# Design review: an antibody Fv against a Bacteroidota lipocalin-like protein

The binder covered a surface of loops, strands and a helical segment on a lipocalin-like domain-containing protein from Bacteroidota, where charged side chains lay among aromatic and aliphatic ones.

Target: MDVQNISGSYVYRSLLNSPYLGEDFYKLKFGEGLMTITQQENGDFTGDFDMGDNYLMTLEGTVYNDGTNTNFKMRAIGVDTTPTKGWIYDYQGIVVPDWPNGIDQILTVVGSVIRVVDHGISKAGVTATFYMVYRG

Starting Fv: VH: EVQLQQSGAELVKAGASVKLSCPASGLSFTFYSMHWVKQRPEQGLEWIGRIDIKYGDAKFDPKFQGKATITADTSSNTAYLQLSSLTSEDTAVYYCAREYENALLYWGQGTTLTVSS VL: DIQMTQSSSSFSVSLGDRVTITCKATEDISTRLAWYQQKPGSAPRLLISGASSLATGVPSRFSGSGSGKDYTLSITSLQTEDVATYYCQQGRGATDTFGGGTKLEIK

Here is the predicted structure of the unmutated complex.
């Protein structure tokens, strides 16, 4: 009941975690698209992830307050009728806290994503950093 | 199934331009990059460039700057390689290939370009 | 630009041999390396991505290893269908340069 409501539409991006500053930014892109979240009062939520070109995933997760942060956990599962069939990704992170003196602050979630299963030549266990930026 | 059905062989005069096509199917056209690769007779592979189709951003090997242009048409799911000011050095097989997870997983059959004087 | 050098342009080999092909980058490429096999008259075929990840349908006698600037492709128990030219390709930089190729020939 006392969890932050994060329902809405988000711009999602994720980037591979490269320690090499000179690595081309194009090569870091892990995922991007629009996420829509529908949260219940208990913090549980469902949603959709649309990456374009009929690349769709369904989202299930939860947010909860641990006294310090609003924590975010989510699983994305590919939609069987699309090229994402069999894809599974897990997410963990936090809702970014507001700054007292911030300007134009936008609701944002940040954290880590992991590929749970192999698909094609994409190996399970690869991790990236993600953010979701509220858009309405 | 992913398919890259490259256009047929081309015979073109030196000094002219040519535009090679690579219609693609079976994989999101805009989500994955398209690359072009040159191979002269009995020579190795040369990377020409790639295009990030969603944003229209192309990158080229410096050797092909000014020689090659890479474009894509999302209405026909077709990528193109244009070569200008053709010389005998441009006689080669040209492959299109689709990037998946930072490797070229799917390749077209190649288009043979012959430049005549 | 990151340049790739394959140490030998060709090897004479016998069926059943273990073959090792090497590839060296001018800069650290952080395992952003792929290996391709090409037979005469055909397009290249992806064998290995990420320096060591075997592509679907590639026989387990192929393996890749390496880090930093130095990478290897190994073929155990060479078969007749493995006679081909092998290329490495780096994918770290803004350009995706190939090595010069290594051709395997049966003696």
């Amino acid at each position: 009941m006392d969890v932050q409501n994060i329902s809405g539409s988000y711009v999602y991006r994720s980037l591979l975690n490269s320690p090499y500053l000179g690595e081309d930014f194009y090569k870091l892109k892990f995922g991007e698209g629009l996420m829509t979240i529908t949260q219940q009062e208990n913090g549980d939520f469902t949603g959709d992830f649309d990456m374009g070109d009929n690349y769709l995933m369904t989202l299930e997760g939860t947010v909860y307050n641990d006294g310090t942060n609003t924590n975010f956990k989510m699983r994305a599962i590919g939609v069987d009728t699309t090229p994402t069939k069999g894809w599974i990704y897990d997410y963990q992170g936090i809702v970014v806290p507001d700054w007292p003196n911030g300007i134009d602050q936008i609701l944002t979630v940040v954290g880590s994503v992991i590929r749970v299963v192999d698909h094609g030549i994409s190996k399970a266990g690869v991790t990236a950093t993600f953010y979701m930026v509220y858009r309405g | 199934e992913v398919q890259l059905q490259q256009s047929g062989a081309e015979l073109v005069k030196a000094g002219a331009s040519v535009k090679l096509s690579c219609p693609a199917s079976g994989l999101s056209f805009t989500f994955y990059s398209m690359h072009w690769v040159k191979q002269r007779p009995e020579q190795g592979l040369e990377w020409i460039g790639r295009i990030d189709i969603k944003y229209g951003d192309a990158k080229f090997d410096p050797k092909f700057q000014g020689k090659a242009t890479i474009t894509a048409d999302t209405s026909s799911n077709t990528a193109y390689l244009q070569l200008s000011s053709l010389t005998s050095e441009d006689t080669a097989v040209y492959y299109c290939a689709r990037e998946y997870e930072n490797a070229l997983l799917y390749w077209g059959q190649g288009t043979t370009l012959t430049v005549s004087s | 630009d990151i340049q790739m050098t394959q140490s030998s342009s060709s090897f004479s080999v016998s069926l059943g041999d273990r073959v090792t092909i090497t590839c060296k980058a001018t800069e650290d490429i952080s395992t952003r390396l792929a290996w391709y096999q090409q037979k005469p008259g055909s397009a290249p075929r992806l064998l290995i991505s990420g320096a060591s990840s075997l592509a679907t349908g590639v026989p387990s006698r192929f393996s890749g290893s390496g880090s930093g600037k130095d990478y290897t492709l190994s073929i155990t128990s060479l078969q007749t269908e493995d006679v081909a030219t092998y290329y490495c390709q780096q994918g770290r930089g803004a350009t995706d340069t190939f090595g010069g190729g290594t051709k395997l020939e049966i003696k």

All structures and binding effects here were computed, and only experiments could confirm them. HC and LC mark the binder's heavy and light chains, each numbered sequentially. Each round was compared with the reference, the best design up to then.

## 1. HC S28G

HC Ser28, in CDR-H1, hydrogen-bonded to target Asp53 and lay against target Tyr55. With S28G, the binder's predicted hold tightened, and this design became the reference. The glycine backbone bonded to target Tyr55, HC Phe29 gained a backbone hydrogen bond to target Asp53, and HC Phe31 reached target Trp87. Glycine's flexibility may have let the loop settle better.

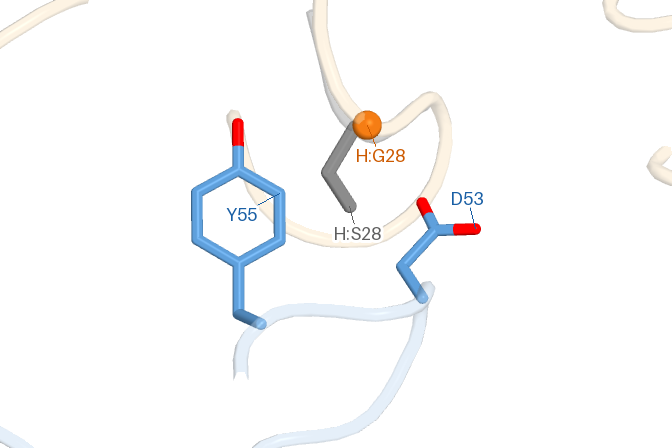
HC S28G beside target Asp53 and Tyr55, with the old side chain gray, the new one orange and target residues blue. Only one of the repeated predictions is pictured each time, with dashes for its possible hydrogen bonds; some don't hold up in repeat predictions, and the text doesn't count them.

## 2. HC Y100R

HC Tyr100, in CDR-H3, rested on target Ile121. With Y100R, the design roughly matched the reference in predicted binding, so tyrosine stayed. Arginine met the same isoleucine, suggesting that this contact needed no aromatic ring.

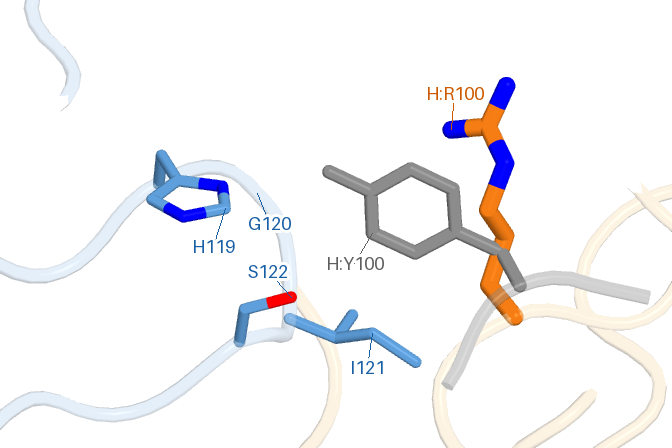
HC Y100R with target His119, Gly120, Ile121 and Ser122.

## 3. HC F29Y

HC Phe29 bonded to target Asp53 through its backbone. I read F29Y as a predicted loss for binding, and it was dropped. Tyrosine kept that bond, but HC Phe31 left target Tyr55 and Trp87. Accommodating the hydroxyl probably shifted the loop.

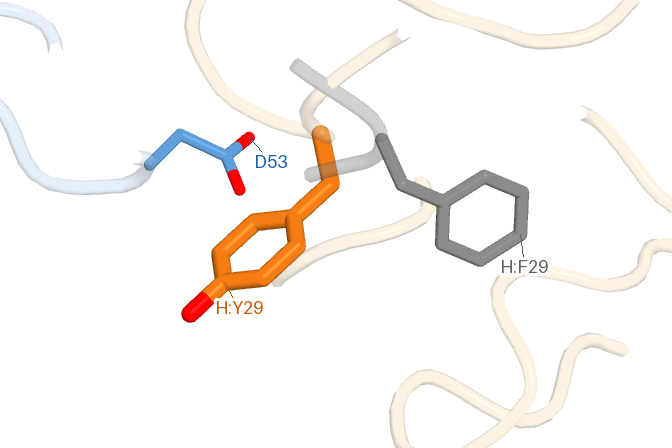
HC F29Y near target Asp53.

## 4. HC Y100Q/HC N102F/LC S53N

HC Tyr100 lay against target Ile121, HC Asn102 grazed target Lys27, and LC Ser53, in CDR-L2, brushed target Lys123. The outcome was a predicted gain in binding, and all three mutations were kept. HC Gln100 added a hydrogen bond to target Ser122, HC Phe102 nestled against target Leu16 and Lys27, and LC Asn53 met target Lys123 more fully. Extra buried surface plausibly helped, though no single mutation could be credited.

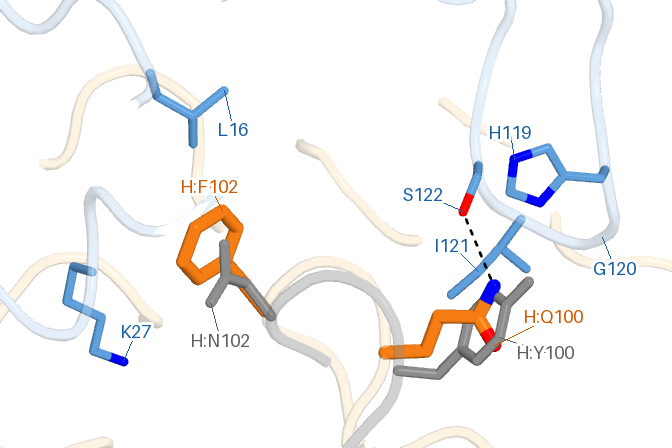
HC Y100Q/N102F with target Leu16, Lys27, His119, Gly120, Ile121 and Ser122.

## 5. HC S33D

HC Ser33, in CDR-H1, touched and hydrogen-bonded to Tyr26 in the target's helix. Applied to the reference, S33D favored binding in the model and was carried forward. Aspartate kept the hydrogen bond, while HC Asp52 gained one to that tyrosine and HC Glu99 lost its own. A carboxylate may have been a better partner for the phenolic hydroxyl.

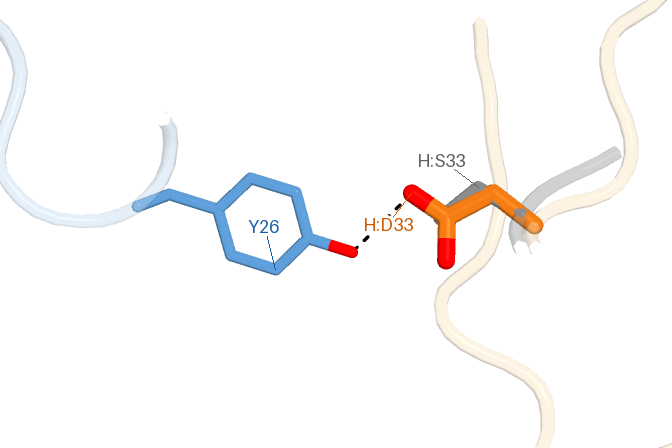
HC S33D beside target Tyr26.

## 6. HC G28S

HC Gly28 made a backbone hydrogen bond to target Tyr55. With G28S, predicted affinity fell sharply, and glycine stayed. Serine recovered its original contacts, but HC Tyr32 came away from target Tyr55. The loop's overall fit seemed to matter more than serine's own bond.

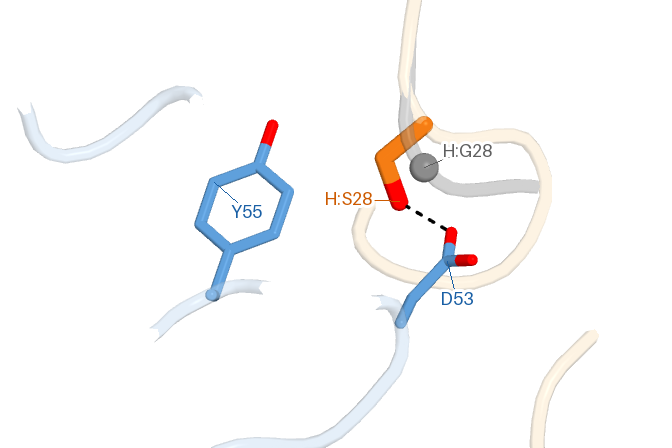
HC G28S with target Asp53 and Tyr55.

## 7. LC A55L

LC Ala55, in CDR-L2, had no lasting contact with the target. With A55L, the modelled grip tightened, and this design became the reference. Leucine reached target Ile121, probably shielding nonpolar surface that alanine was too short to cover.

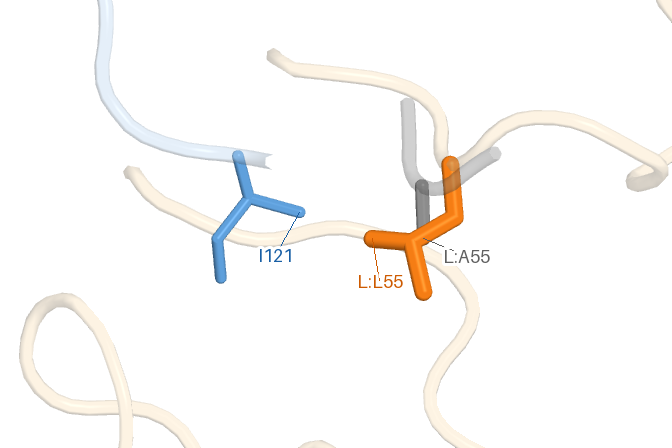
LC A55L near target Ile121.

## 8. HC D52E

HC Asp52, in CDR-H2, formed a salt bridge with target Lys29 and both touched and hydrogen-bonded to target Tyr26. The reference and the D52E design were predicted to bind about equally, so aspartate remained. Glutamate lost the hydrogen bond and approached the like-charged target Glu32, but kept the salt bridge and tyrosine contact, which apparently sufficed.

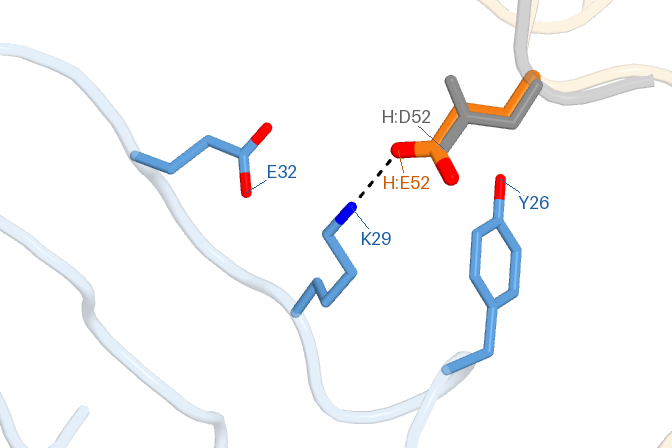
HC D52E among target Tyr26, Lys29 and Glu32.

## 9. HC T30R/A58T/E101D

HC Thr30 hydrogen-bonded to target Asp53, and HC Ala58 made no steady contact. HC Glu101, in CDR-H3, paired with target Arg115, touched target Ile121 and bonded to target Ser122. To my eye, the trio was a setback for computed binding, and none was kept.

HC Arg30 formed a salt bridge with target Asp53, but the backbone bonds from HC positions 29 and 30 disappeared. HC Thr58 stayed off the target, and HC Asp101 retained only target Ile121. Aspartate was probably too short to reach the arginine, though its share of the loss was not isolated.

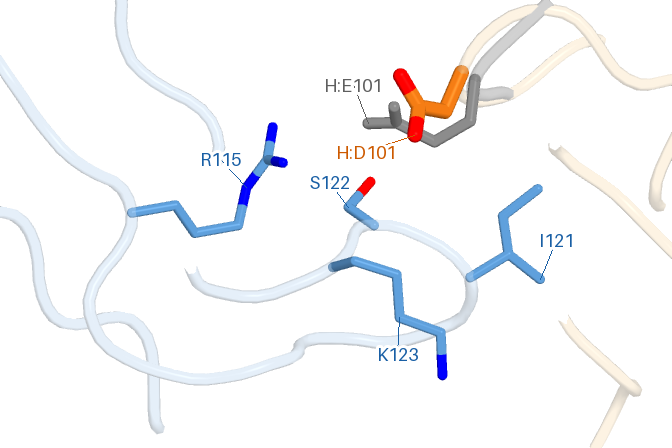
HC E101D with target Arg115, Ile121, Ser122 and Lys123.

## 10. HC Y55P

HC Tyr55, in CDR-H2, leaned on and hydrogen-bonded to Glu32 in a target strand. The result of Y55P was a predicted loss of binding, and it was set aside. Proline made no steady contact, and HC Lys54 lost its salt bridge to that glutamate. Besides removing a hydrogen-bond donor, proline may have bent the loop.

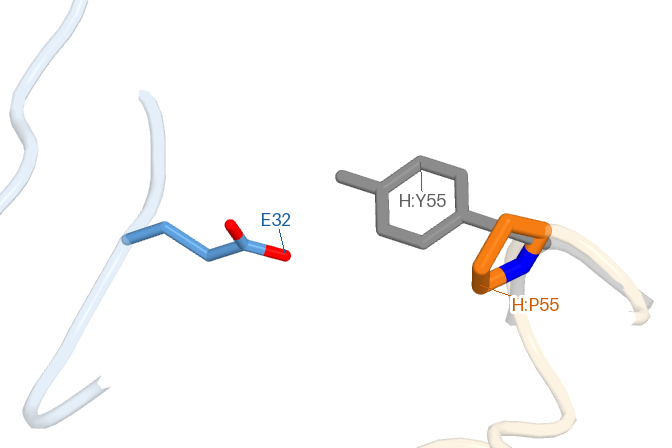
HC Y55P near target Glu32.

## 11. HC K54I

HC Lys54 paired with target Glu32 and bonded to the backbone of target Met51. On the reference, K54I strongly disfavored predicted binding and was discarded. Isoleucine only skimmed target Lys29 and Glu32, and HC Asp33 lost its bond to target Tyr26. This polar spot evidently suited a long, positively charged donor.

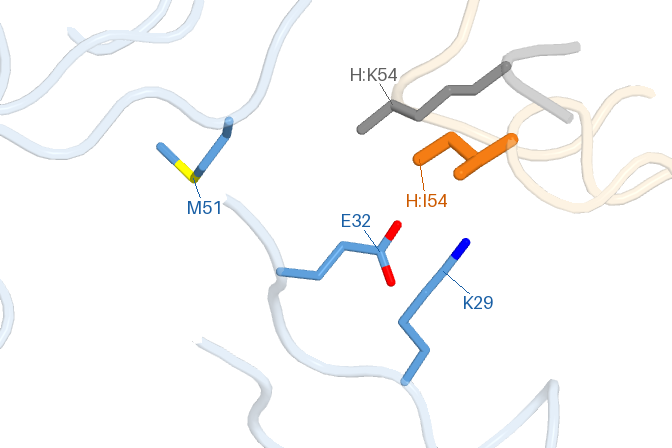
HC K54I with target Lys29, Glu32 and Met51.

## 12. HC Q100L

HC Gln100 sat against target Ile121. With Q100L, expected affinity stayed about where it was, and glutamine remained. Leucine made the same contact, which, as in round 2, suggested a tolerant position.

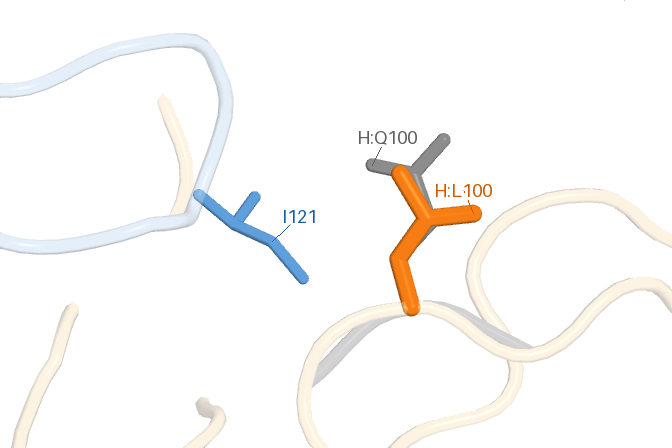
HC Q100L beside target Ile121.

## 13. HC G28S

In the reference now carrying LC Leu55, HC Gly28 only lightly touched target Asp53 and Tyr55. With G28S, the predicted hold loosened, and glycine was retained. Serine again contacted both residues, but HC Phe29 lost its backbone bond to target Asp53. Glycine's value again seemed to lie in positioning its neighbors.

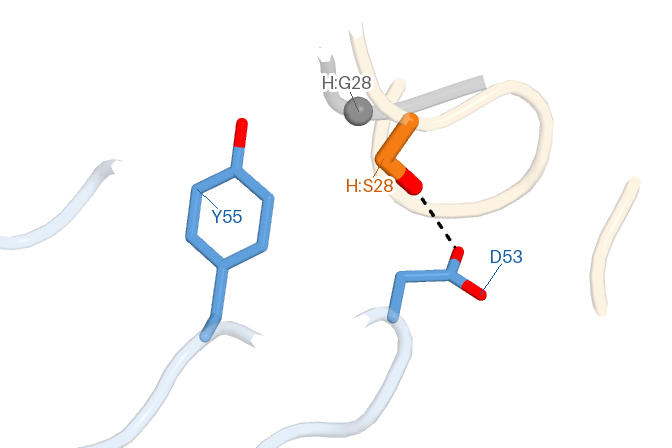
HC G28S next to target Asp53 and Tyr55.

## 14. HC F31Q/D33M/E101G

HC Phe31 lay against target Met51, Tyr55 and Trp87, HC Asp33 bonded to target Tyr26, and HC Glu101 engaged target Arg115, Ile121 and Ser122. Had these mutations gone ahead, the reference would have remained by far the better predicted binder, so none was adopted.

HC Gln31 bonded to the target backbone at Met51 and Gly52 but no longer reached target Trp87. HC Met33 touched target Tyr26 without a hydrogen bond, and HC Gly101 gave up the salt bridge. Any of these losses could have contributed.

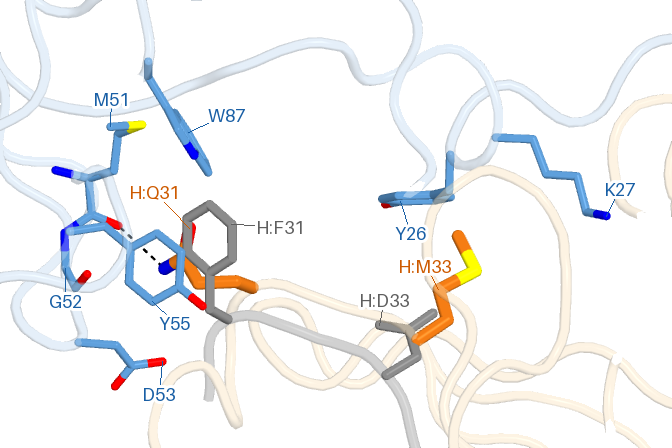
HC F31Q/D33M with target Tyr26, Lys27, Met51, Gly52, Asp53, Tyr55 and Trp87.

## The best design and the target's preferences

The best design came from round 7 and carried HC S28G/S33D/Y100Q/N102F and LC S53N/A55L. It was predicted to bind far better than the starting Fv, with a confidently modelled interface.

Final Fv: VH: EVQLQQSGAELVKAGASVKLSCPASGLGFTFYDMHWVKQRPEQGLEWIGRIDIKYGDAKFDPKFQGKATITADTSSNTAYLQLSSLTSEDTAVYYCAREQEFALLYWGQGTTLTVSS VL: DIQMTQSSSSFSVSLGDRVTITCKATEDISTRLAWYQQKPGSAPRLLISGASNLLTGVPSRFSGSGSGKDYTLSITSLQTEDVATYYCQQGRGATDTFGGGTKLEIK

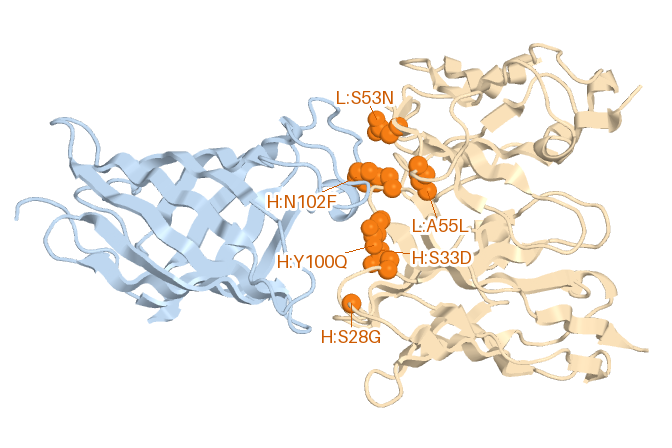
The final complex, with the target pale blue, the binder pale orange and side chains that differ from the start as orange spheres.

Around target Asp53 and Tyr55, the predictions favored glycine at HC 28 and phenylalanine at HC 29. Target Glu32 called for the donors HC Lys54 and HC Tyr55, target Tyr26 for aspartate at HC 33, and target Lys29 accepted either acid at HC 52. Target Ile121 rewarded leucine at LC 55, while HC 100 tolerated varied side chains.

Less certainly, because they changed only in combinations, the predictions supported phenylalanines at HC 31 and 102 over nonpolar patches, and glutamate at HC 101 reaching target Arg115. The salt bridges from LC Arg32 and Arg92 to target Glu23, and from LC Asp96 to target Lys27, went untested. The clearest things to avoid were serine at HC 28, tyrosine at HC 29 and nonpolar replacements facing target Glu32.